# Mutating a nanobody against a Bacillota thioredoxin-like protein

The target is a thioredoxin-like fold domain-containing protein from Bacillota.

Target sequence: MSEKLVVDILTLDAVQCAACQYMLEAVTALPENVRQHIQYKEWNIKGPEGINKFLEYKARVLPTIVINGDIVFESIIPMYEELLDALAARAPDVLKTEIEKVRTTE

Starting nanobody, numbered sequentially rather than by an antibody scheme: EVQLVESGGGLVQAGGSLRLFCAASGFILSEYLTAWLRQAPGKRREWVALIYEDGEIIYADSVKDRFTISRDNAKNTVSLQMNSLKPEDTAIYFCARFSTSEDTLWGQGTQVTVSS

Predicted starting complex, target first:
Amino acid sequence: MSEKLVVDILTLDAVQCAACQYMLEAVTALPENVRQHIQYKEWNIKGPEGINKFLEYKARVLPTIVINGDIVFESIIPMYEELLDALAARAPDVLKTEIEKVRTTE
Amino acid sequence: EVQLVESGGGLVQAGGSLRLFCAASGFILSEYLTAWLRQAPGKRREWVALIYEDGEIIYADSVKDRFTISRDNAKNTVSLQMNSLKPEDTAIYFCARFSTSEDTLWGQGTQVTVSS
Repeated sequence: MSEKLVVDILTLDAVQCAACQYMLEAVTALPENVRQHIQYKEWNIKGPEGINKFLEYKARVLPTIVINGDIVFESIIPMYEELLDALAARAPDVLKTEIEKVRTTE
Repeated sequence: EVQLVESGGGLVQAGGSLRLFCAASGFILSEYLTAWLRQAPGKRREWVALIYEDGEIIYADSVKDRFTISRDNAKNTVSLQMNSLKPEDTAIYFCARFSTSEDTLWGQGTQVTVSS
């Protein structure tokens, strides 16, 4: 049931962190057929849960993308294809198929 | 050398007060998001109070109205005034600096023990 790929985006607020905003936008701009197979959430360190996630994942810089518990991108906003590659590497078969569709139609 | 050093911890009776200090060296503290956090034995480290570059302040619900964070830019320090202390406030208290371009900087921590 919880077979969606978990993507956590650790951020500061957008006023103080343009890179955080761009990293969040990289995930939210994914095609719908891909996004429906991921469970993503922004964890802003302004809130208690965001700092707790930062500590839980042993993150060291912001923004950071964590996919299924693995820190994958730190402080650098991934190119679209890099984000797709990182998702595909960790994805269940159904999501891998949807990613392949996106690449072949564009 | 870039560092944060906490001080002011100690043993205090429930209902008492303590003031913690965090001194920064090697960087300008007001250019960063700074936090006080704490860790009780056997528990995860949790945030207590945040102060932003522009001076905006946010407190954890558990300490709101009892704790006050403040920053002295001339001394390059952040402090935490802790009033109405409870045994549940017993923890090692850390200050931290968060950044988008450098690793998070942590102090070594200062012990606060609140006796009932």

Every structure and every effect on binding below is a computer prediction, not a measurement.

## CDR3 and its neighbours

Engineered into the starting nanobody, our initial template, p.Glu56Tyr and p.Thr104Gln loosen predicted binding. In the template, CDR3 residue Thr104 rests against target Phe54 and shares a main-chain hydrogen bond with target Arg60, while Glu56 in CDR2 has no lasting contact. The mutant cannot be placed reliably on the target. Position 104 is the likelier culprit because it sits in the interface, but the two mutations are not separated.

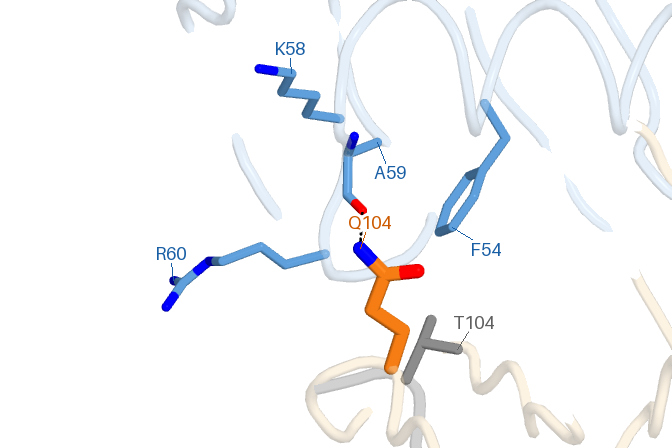
Binder p.Thr104Gln, with the old side chain in gray, the new one in orange, and target Phe54, Lys58, Ala59 and Arg60 in blue. These views use one predicted model apiece and draw its polar contacts as dashes; some don't hold up in repeat predictions, and the text doesn't count them.

Swapping in p.Thr104Val is expected to leave the nanobody an equally good binder. Valine has nearly the shape of threonine, with a methyl in place of the hydroxyl. It keeps the main-chain bond and lies against both Phe54 and Arg60 of the target, so the hydroxyl looks dispensable. A tie is not carried forward, and the template keeps Thr104.

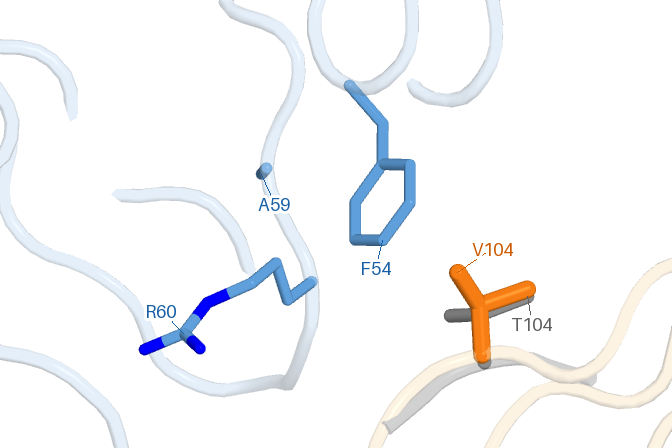
Binder p.Thr104Val beside target Phe54, Ala59 and Arg60.

Versus the template, the p.Thr104Tyr mutant is predicted to be the weaker binder, and it is dropped. No dependable binding pose emerges, and this time a single mutation is responsible. Since valine is tolerated, a reasonable inference is that the space beside target Phe54 suits a compact side chain better than an aromatic ring.

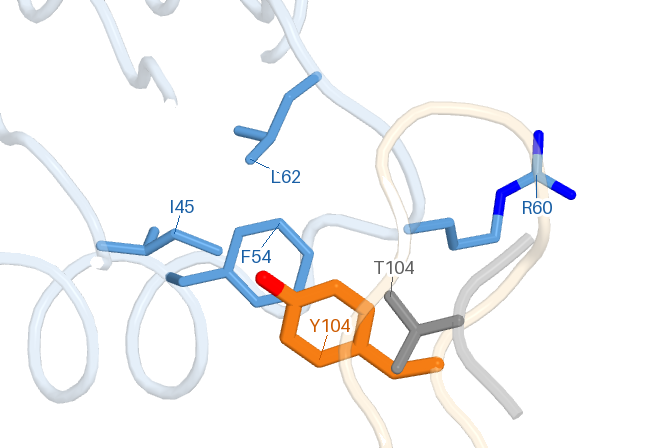
Binder p.Thr104Tyr with target Ile45, Phe54, Arg60 and Leu62.

In the p.Thr100Phe mutant, the modelled interaction is preserved. Thr100 in CDR3 touches target Leu12, Cys17 and Leu62, and its backbone hydrogen-bonds to target Ser75. Phenylalanine keeps only the Cys17 contact, and binder Asp103 also comes away from target Arg60. The contacts do not explain why these losses cost so little. The template stays as it is.

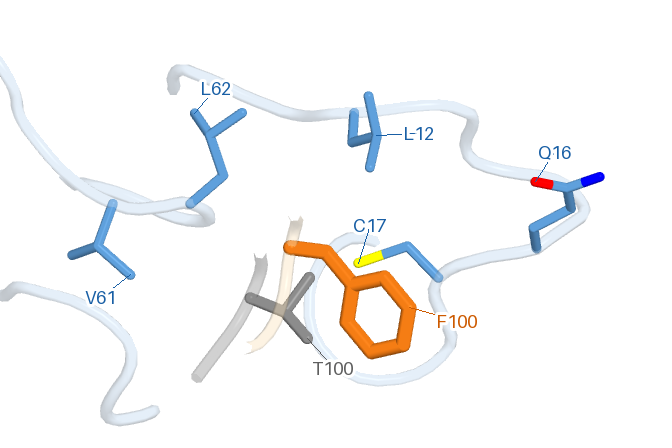
Binder p.Thr100Phe among target Leu12, Gln16, Cys17, Val61 and Leu62.

Built into the template, p.Asp54Arg and p.Ser99Leu preserve computed binding and are not kept. CDR2 position 54 goes from no stable contact to grazing target Val15. In CDR3, Ser99 has a main-chain hydrogen bond with target Leu62, which Leu99 only brushes. Binder Ser101 takes over that bond, while binder Thr100 loses its bond to target Ser75. Apparently the loop can pair with the target backbone in more than one way.

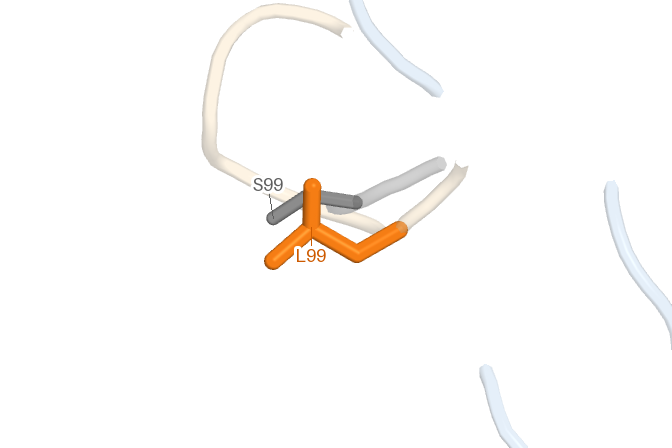
Binder p.Ser99Leu, with no target residue near enough to be drawn.

Introducing p.Leu33Tyr and p.Asp103Asn leaves predicted affinity about where it was, so the template is unchanged. Leu33 in CDR1 leans on target Ile45, whereas tyrosine reaches target Leu12, trading one hydrophobic partner for another. In CDR3, Asn103 lies against target Arg60 just as aspartate does. That hints that a negative charge here matters little, even next to an arginine.

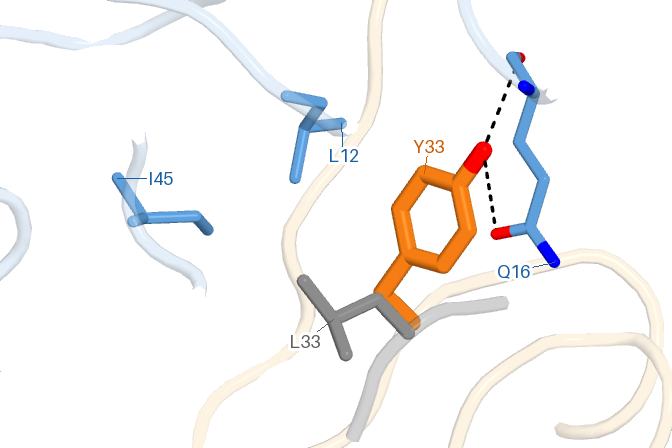
Binder p.Leu33Tyr near target Leu12, Gln16 and Ile45.

## CDR2 and position 98, facing target Ile45 to Phe54

Compared with the template, the mutant carrying p.Leu50Phe and p.Phe98Tyr is the weaker binder in the prediction and is set aside. Leu50 in CDR2 normally meets target Ile51, and Phe98 in CDR3 meets target Ile45 and Phe54. Both mutations add bulk to this hydrophobic patch, and tyrosine brings a hydroxyl that is costly to bury without a partner. Either could hurt, but the mutant's pose is too uncertain to tell.

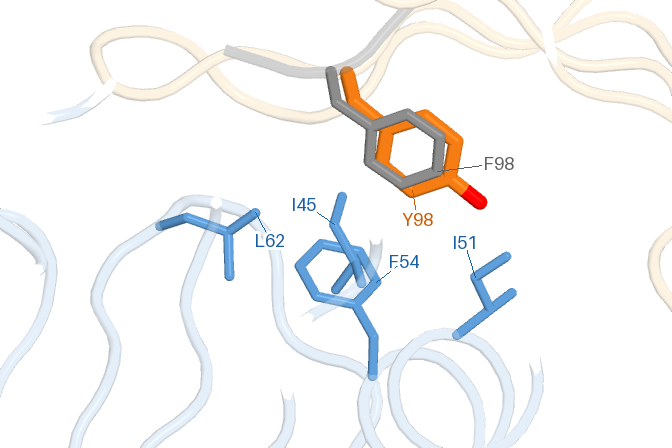
Binder p.Phe98Tyr with target Ile45, Ile51, Phe54 and Leu62.

With p.Tyr52Phe and p.Phe98Tyr together, the computed interaction is weakened, and again the template stands. Tyr52 in CDR2 ordinarily lies along target Lys46, but the mutant has no trustworthy pose from which to read new contacts. Two unfavorable pairs now share p.Phe98Tyr, which casts suspicion on the added hydroxyl.

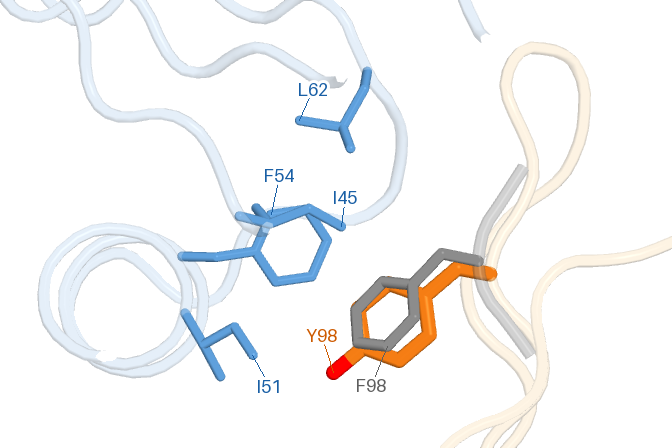
Binder p.Phe98Tyr in this pairing, facing target Ile45, Ile51, Phe54 and Leu62.

Placed in the template, p.Tyr52Trp maintains predicted binding. The larger indole keeps the contact with target Lys46 and extends to target Leu12 and Asp13. Touching more of the target brings no evident advantage here, and the mutation is not retained.

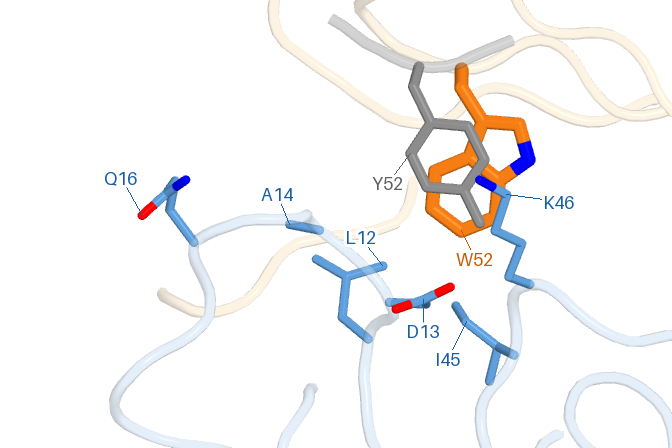
Binder p.Tyr52Trp with nearby target residues including Leu12, Asp13 and Lys46.

Swapping in p.Tyr52Phe alone is expected to give an equally good binder, so Tyr52 stays. Phenylalanine lies against target Lys46 as tyrosine does, and all three aromatic rings tried at this position serve about equally. Since this mutation is harmless alone, p.Phe98Tyr is the probable cause of the loss when the two are combined.

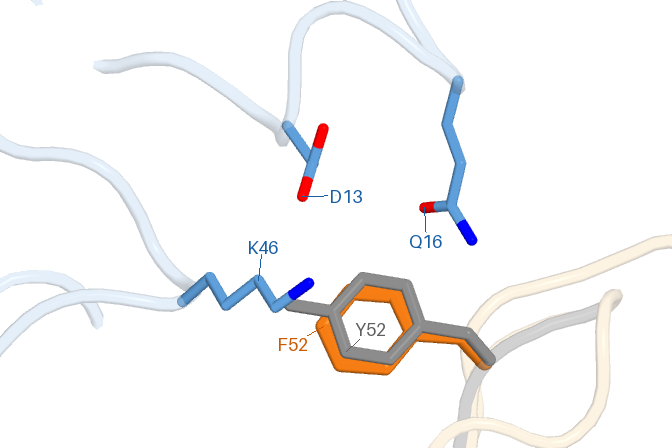
Binder p.Tyr52Phe beside target Asp13, Gln16 and Lys46.

Against the template, the mutant with p.Ile58Leu and p.Phe98Gly is predicted to bind more weakly and is discarded. Ile58 in CDR2 only skims target Lys46, whereas glycine at 98 removes the whole ring that covers target Ile45 and Phe54. The mutant settles into no reliable pose. Loss of the ring is the more plausible cause, though it is not tested alone.

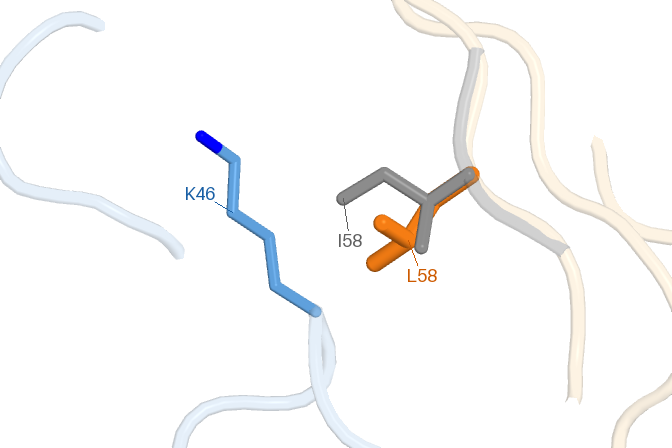
Binder p.Ile58Leu near target Lys46, with the mutant laid onto the template's pose.

## CDR3 along target Arg60 to Pro63

In the mutant combining p.Ser99Lys and p.Asp103Arg, the modelled interaction is strengthened, and this becomes the template. Lys99 just grazes target Leu12, the main-chain bond with target Leu62 passes from binder position 99 to Ser101, and binder Thr100 loses its bond to target Ser75. Where Asp103 rested on target Arg60, Arg103 now puts two positive charges close together, which would normally be unfavorable.

These contacts do not explain the gain. The same hydrogen-bond shift appears in the neutral mutant containing Leu99, and neither new residue can be credited on its own.

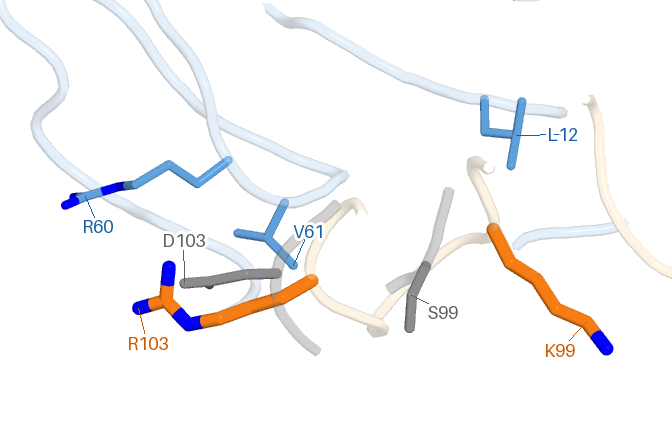
Binder p.Asp103Arg and p.Ser99Lys with target Leu12, Arg60 and Val61.

Engineered into this new template, p.Thr104Leu loosens predicted binding and is rejected. Thr104 here touches target Phe54 and makes both a main-chain and a side-chain hydrogen bond to the backbone of target Arg60. Leucine contacts both residues and keeps the main-chain bond, but it has no hydroxyl, and framework Trp106 loses touch with target Leu55. Given valine's earlier tolerance, leucine's size or shape seems a likelier problem than the missing hydroxyl.

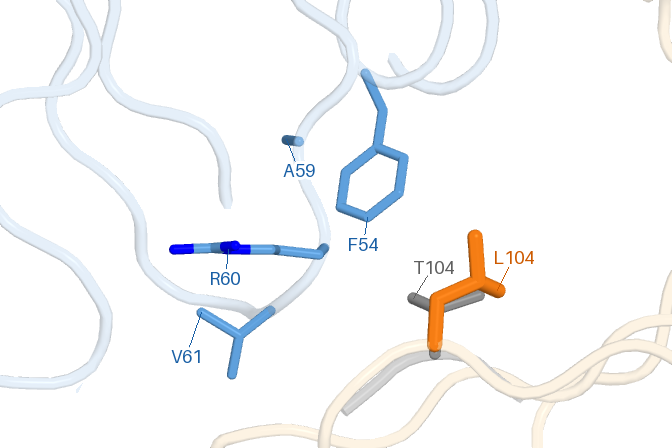
Binder p.Thr104Leu beside target Phe54, Ala59, Arg60 and Val61.

Swapping in p.Glu53Gln and p.Thr104Gly is predicted to leave a far weaker binder, with no credible pose, so neither is kept. Glu53 in CDR2 has no persistent partner in the template. Glycine at 104 removes the side chain that meets target Phe54 and makes a hydrogen-bonded stretch of backbone more flexible. That could account for the large drop, although Gln53 may contribute.

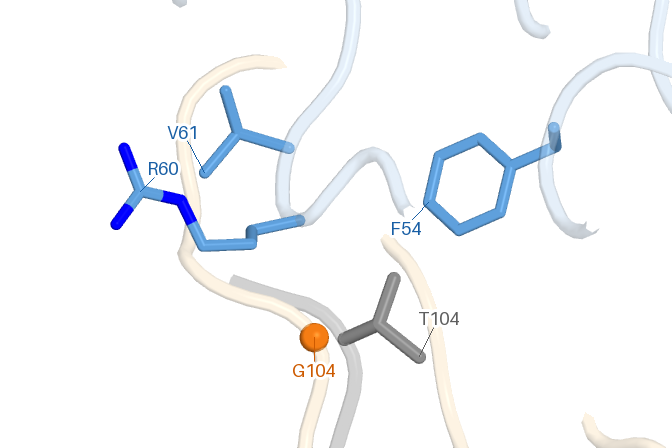
Binder p.Thr104Gly with target Phe54, Arg60 and Val61.

Versus the template, the p.Glu53Asn and p.Thr104Ile double mutant is computed to be the weaker binder and is also dropped. Its placement is too uncertain to show what becomes of the contacts with target Phe54 and Arg60. Isoleucine is beta-branched like threonine and valine but one carbon larger than valine, so the result fits a tight size limit. Once more, the change at binder position 53 clouds that reading.

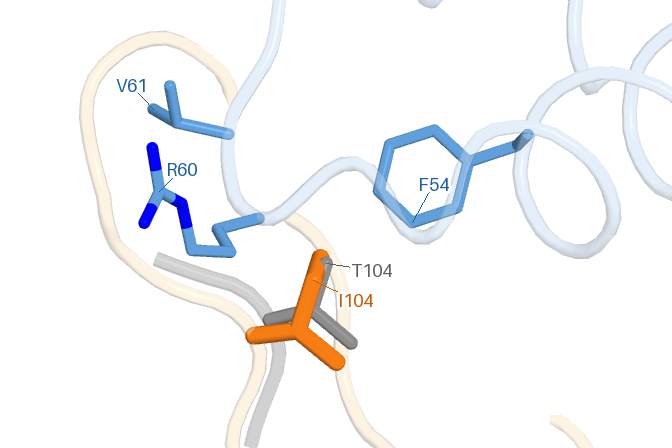
Binder p.Thr104Ile next to target Phe54, Arg60 and Val61.

With p.Ser101Leu and p.Thr104Val, the predicted interaction grows stronger, and both enter the template. Leu101 keeps serine's main-chain bond with target Leu62 and adds packing against target Ala19 and Ser75. Val104 gives up the hydroxyl's hydrogen bond but holds on to target Phe54 and the main-chain bond with target Arg60. Binder Leu33 also picks up target Lys46. The new leucine packing is the likelier source of the gain, since valine alone was neutral, albeit in an earlier template.

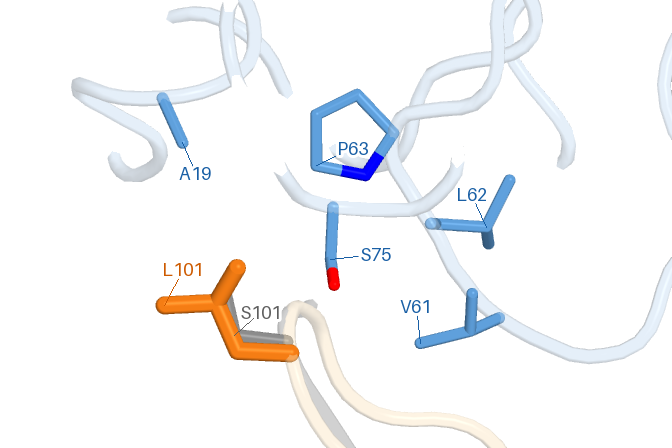
Binder p.Ser101Leu among target Ala19, Val61, Leu62, Pro63 and Ser75.

Added to that template, p.Thr100Pro tightens modelled binding and is carried forward. Proline retains threonine's contacts with target Leu12 and Cys17 and adds target Gln16, which also gains a hydrogen bond from the backbone of binder Glu31 and a contact with binder Glu53. Binder Leu33 shifts from target Lys46 to Ile45, and binder Trp106 leaves target Leu55. Proline restricts the backbone, so it may hold CDR3 in a shape that suits this surface.

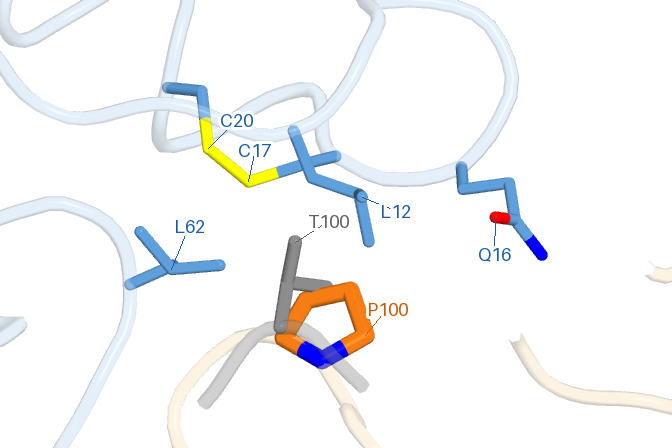
Binder p.Thr100Pro with target Leu12, Gln16, Cys17, Cys20 and Leu62.

Introducing p.Leu101Tyr and p.Glu102Met is expected to make the nanobody a much weaker binder, so the template stands. Tyr101 keeps the main-chain bond with target Leu62 and the contact with target Ala19, adds a hydrogen bond to the Ala19 backbone, and exchanges target Ser75 for Pro63. Met102, like glutamate, hardly reaches target Arg60 and Val61. Nothing in these contacts accounts for so large a loss. The ring may fit poorly, or the lost charge may matter.

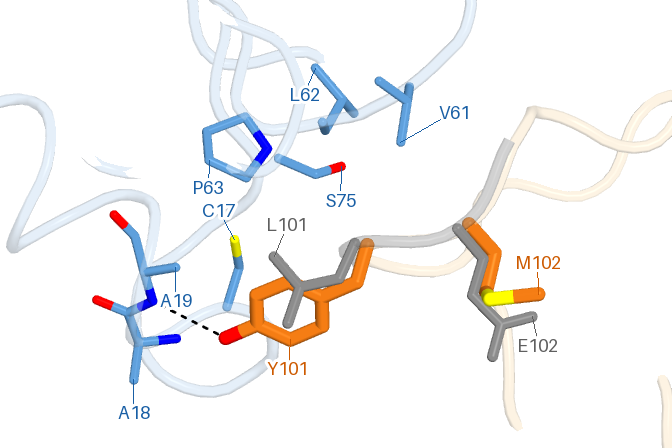
Binder p.Leu101Tyr and p.Glu102Met with target residues including Ala19, Val61, Leu62, Pro63 and Ser75.

## CDR2 at target Lys46 and Ile51

Relative to the template, the p.Leu50Met mutant is predicted to be the stronger binder, and it is adopted. Methionine keeps leucine's contact with target Ile51 and also reaches target Lys46. Around it, binder Leu33 regains target Lys46 and binder Ile58 meets target Gly47, though the bond from binder Glu31 to target Gln16 is lost. A flexible, unbranched chain may fit this spot better than branched leucine or the rigid phenylalanine tried earlier in a pair.

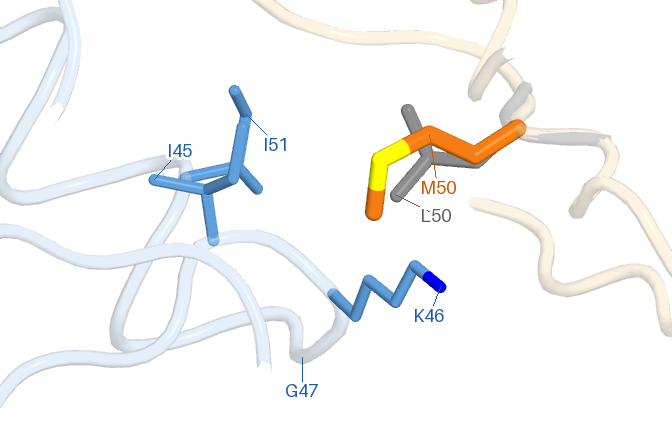
Binder p.Leu50Met beside target Ile45, Lys46, Gly47 and Ile51.

## The interface as a whole

The best design overall carries p.Leu50Met, p.Ser99Lys, p.Thr100Pro, p.Ser101Leu, p.Asp103Arg and p.Thr104Val. It is predicted to bind far better than the starting nanobody, and its interface is modelled with confidence.

Final sequence: EVQLVESGGGLVQAGGSLRLFCAASGFILSEYLTAWLRQAPGKRREWVAMIYEDGEIIYADSVKDRFTISRDNAKNTVSLQMNSLKPEDTAIYFCARFKPLERVLWGQGTQVTVSS

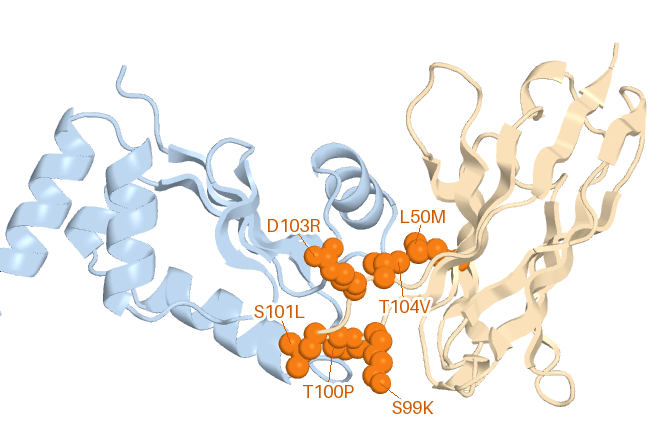
The whole final complex, with the target in pale blue, the binder in pale orange and the side chains that differ from the start as orange spheres.

The predictions favor a CDR3 that pairs with the target's backbone, from binder position 101 to target Leu62 and from 104 to target Arg60, with modestly sized nonpolar side chains alongside. That means proline at 100 against target Leu12 and Cys17, leucine at 101 against target Ala19 and Ser75, and valine (or similarly shaped threonine) at 104 against target Phe54. Binder Lys99 and Arg103 are favored as a pair, for reasons the contacts leave open.

Next to that, the models favor hydrophobic cover for target Ile45, Ile51 and Phe54, supplied by binder Leu33, Met50 and Phe98. Binder position 52 accepts any of the aromatics tried against target Lys46. In the final model, binder Glu53 forms a salt bridge with that lysine and a hydrogen bond to target Gln16, so it looks worth keeping. The nanobody's framework contributes too, although it is never varied: Leu37 meets target Leu55, and Trp47 meets target Pro48, Ile51 and Asn52.

The clearest thing to avoid is a large side chain at binder position 104, where tyrosine and leucine each weaken predicted binding alone. On the less direct evidence of double mutants, the predictions also disfavor glutamine, isoleucine or glycine there, tyrosine or glycine in place of Phe98, and Tyr101 combined with Met102.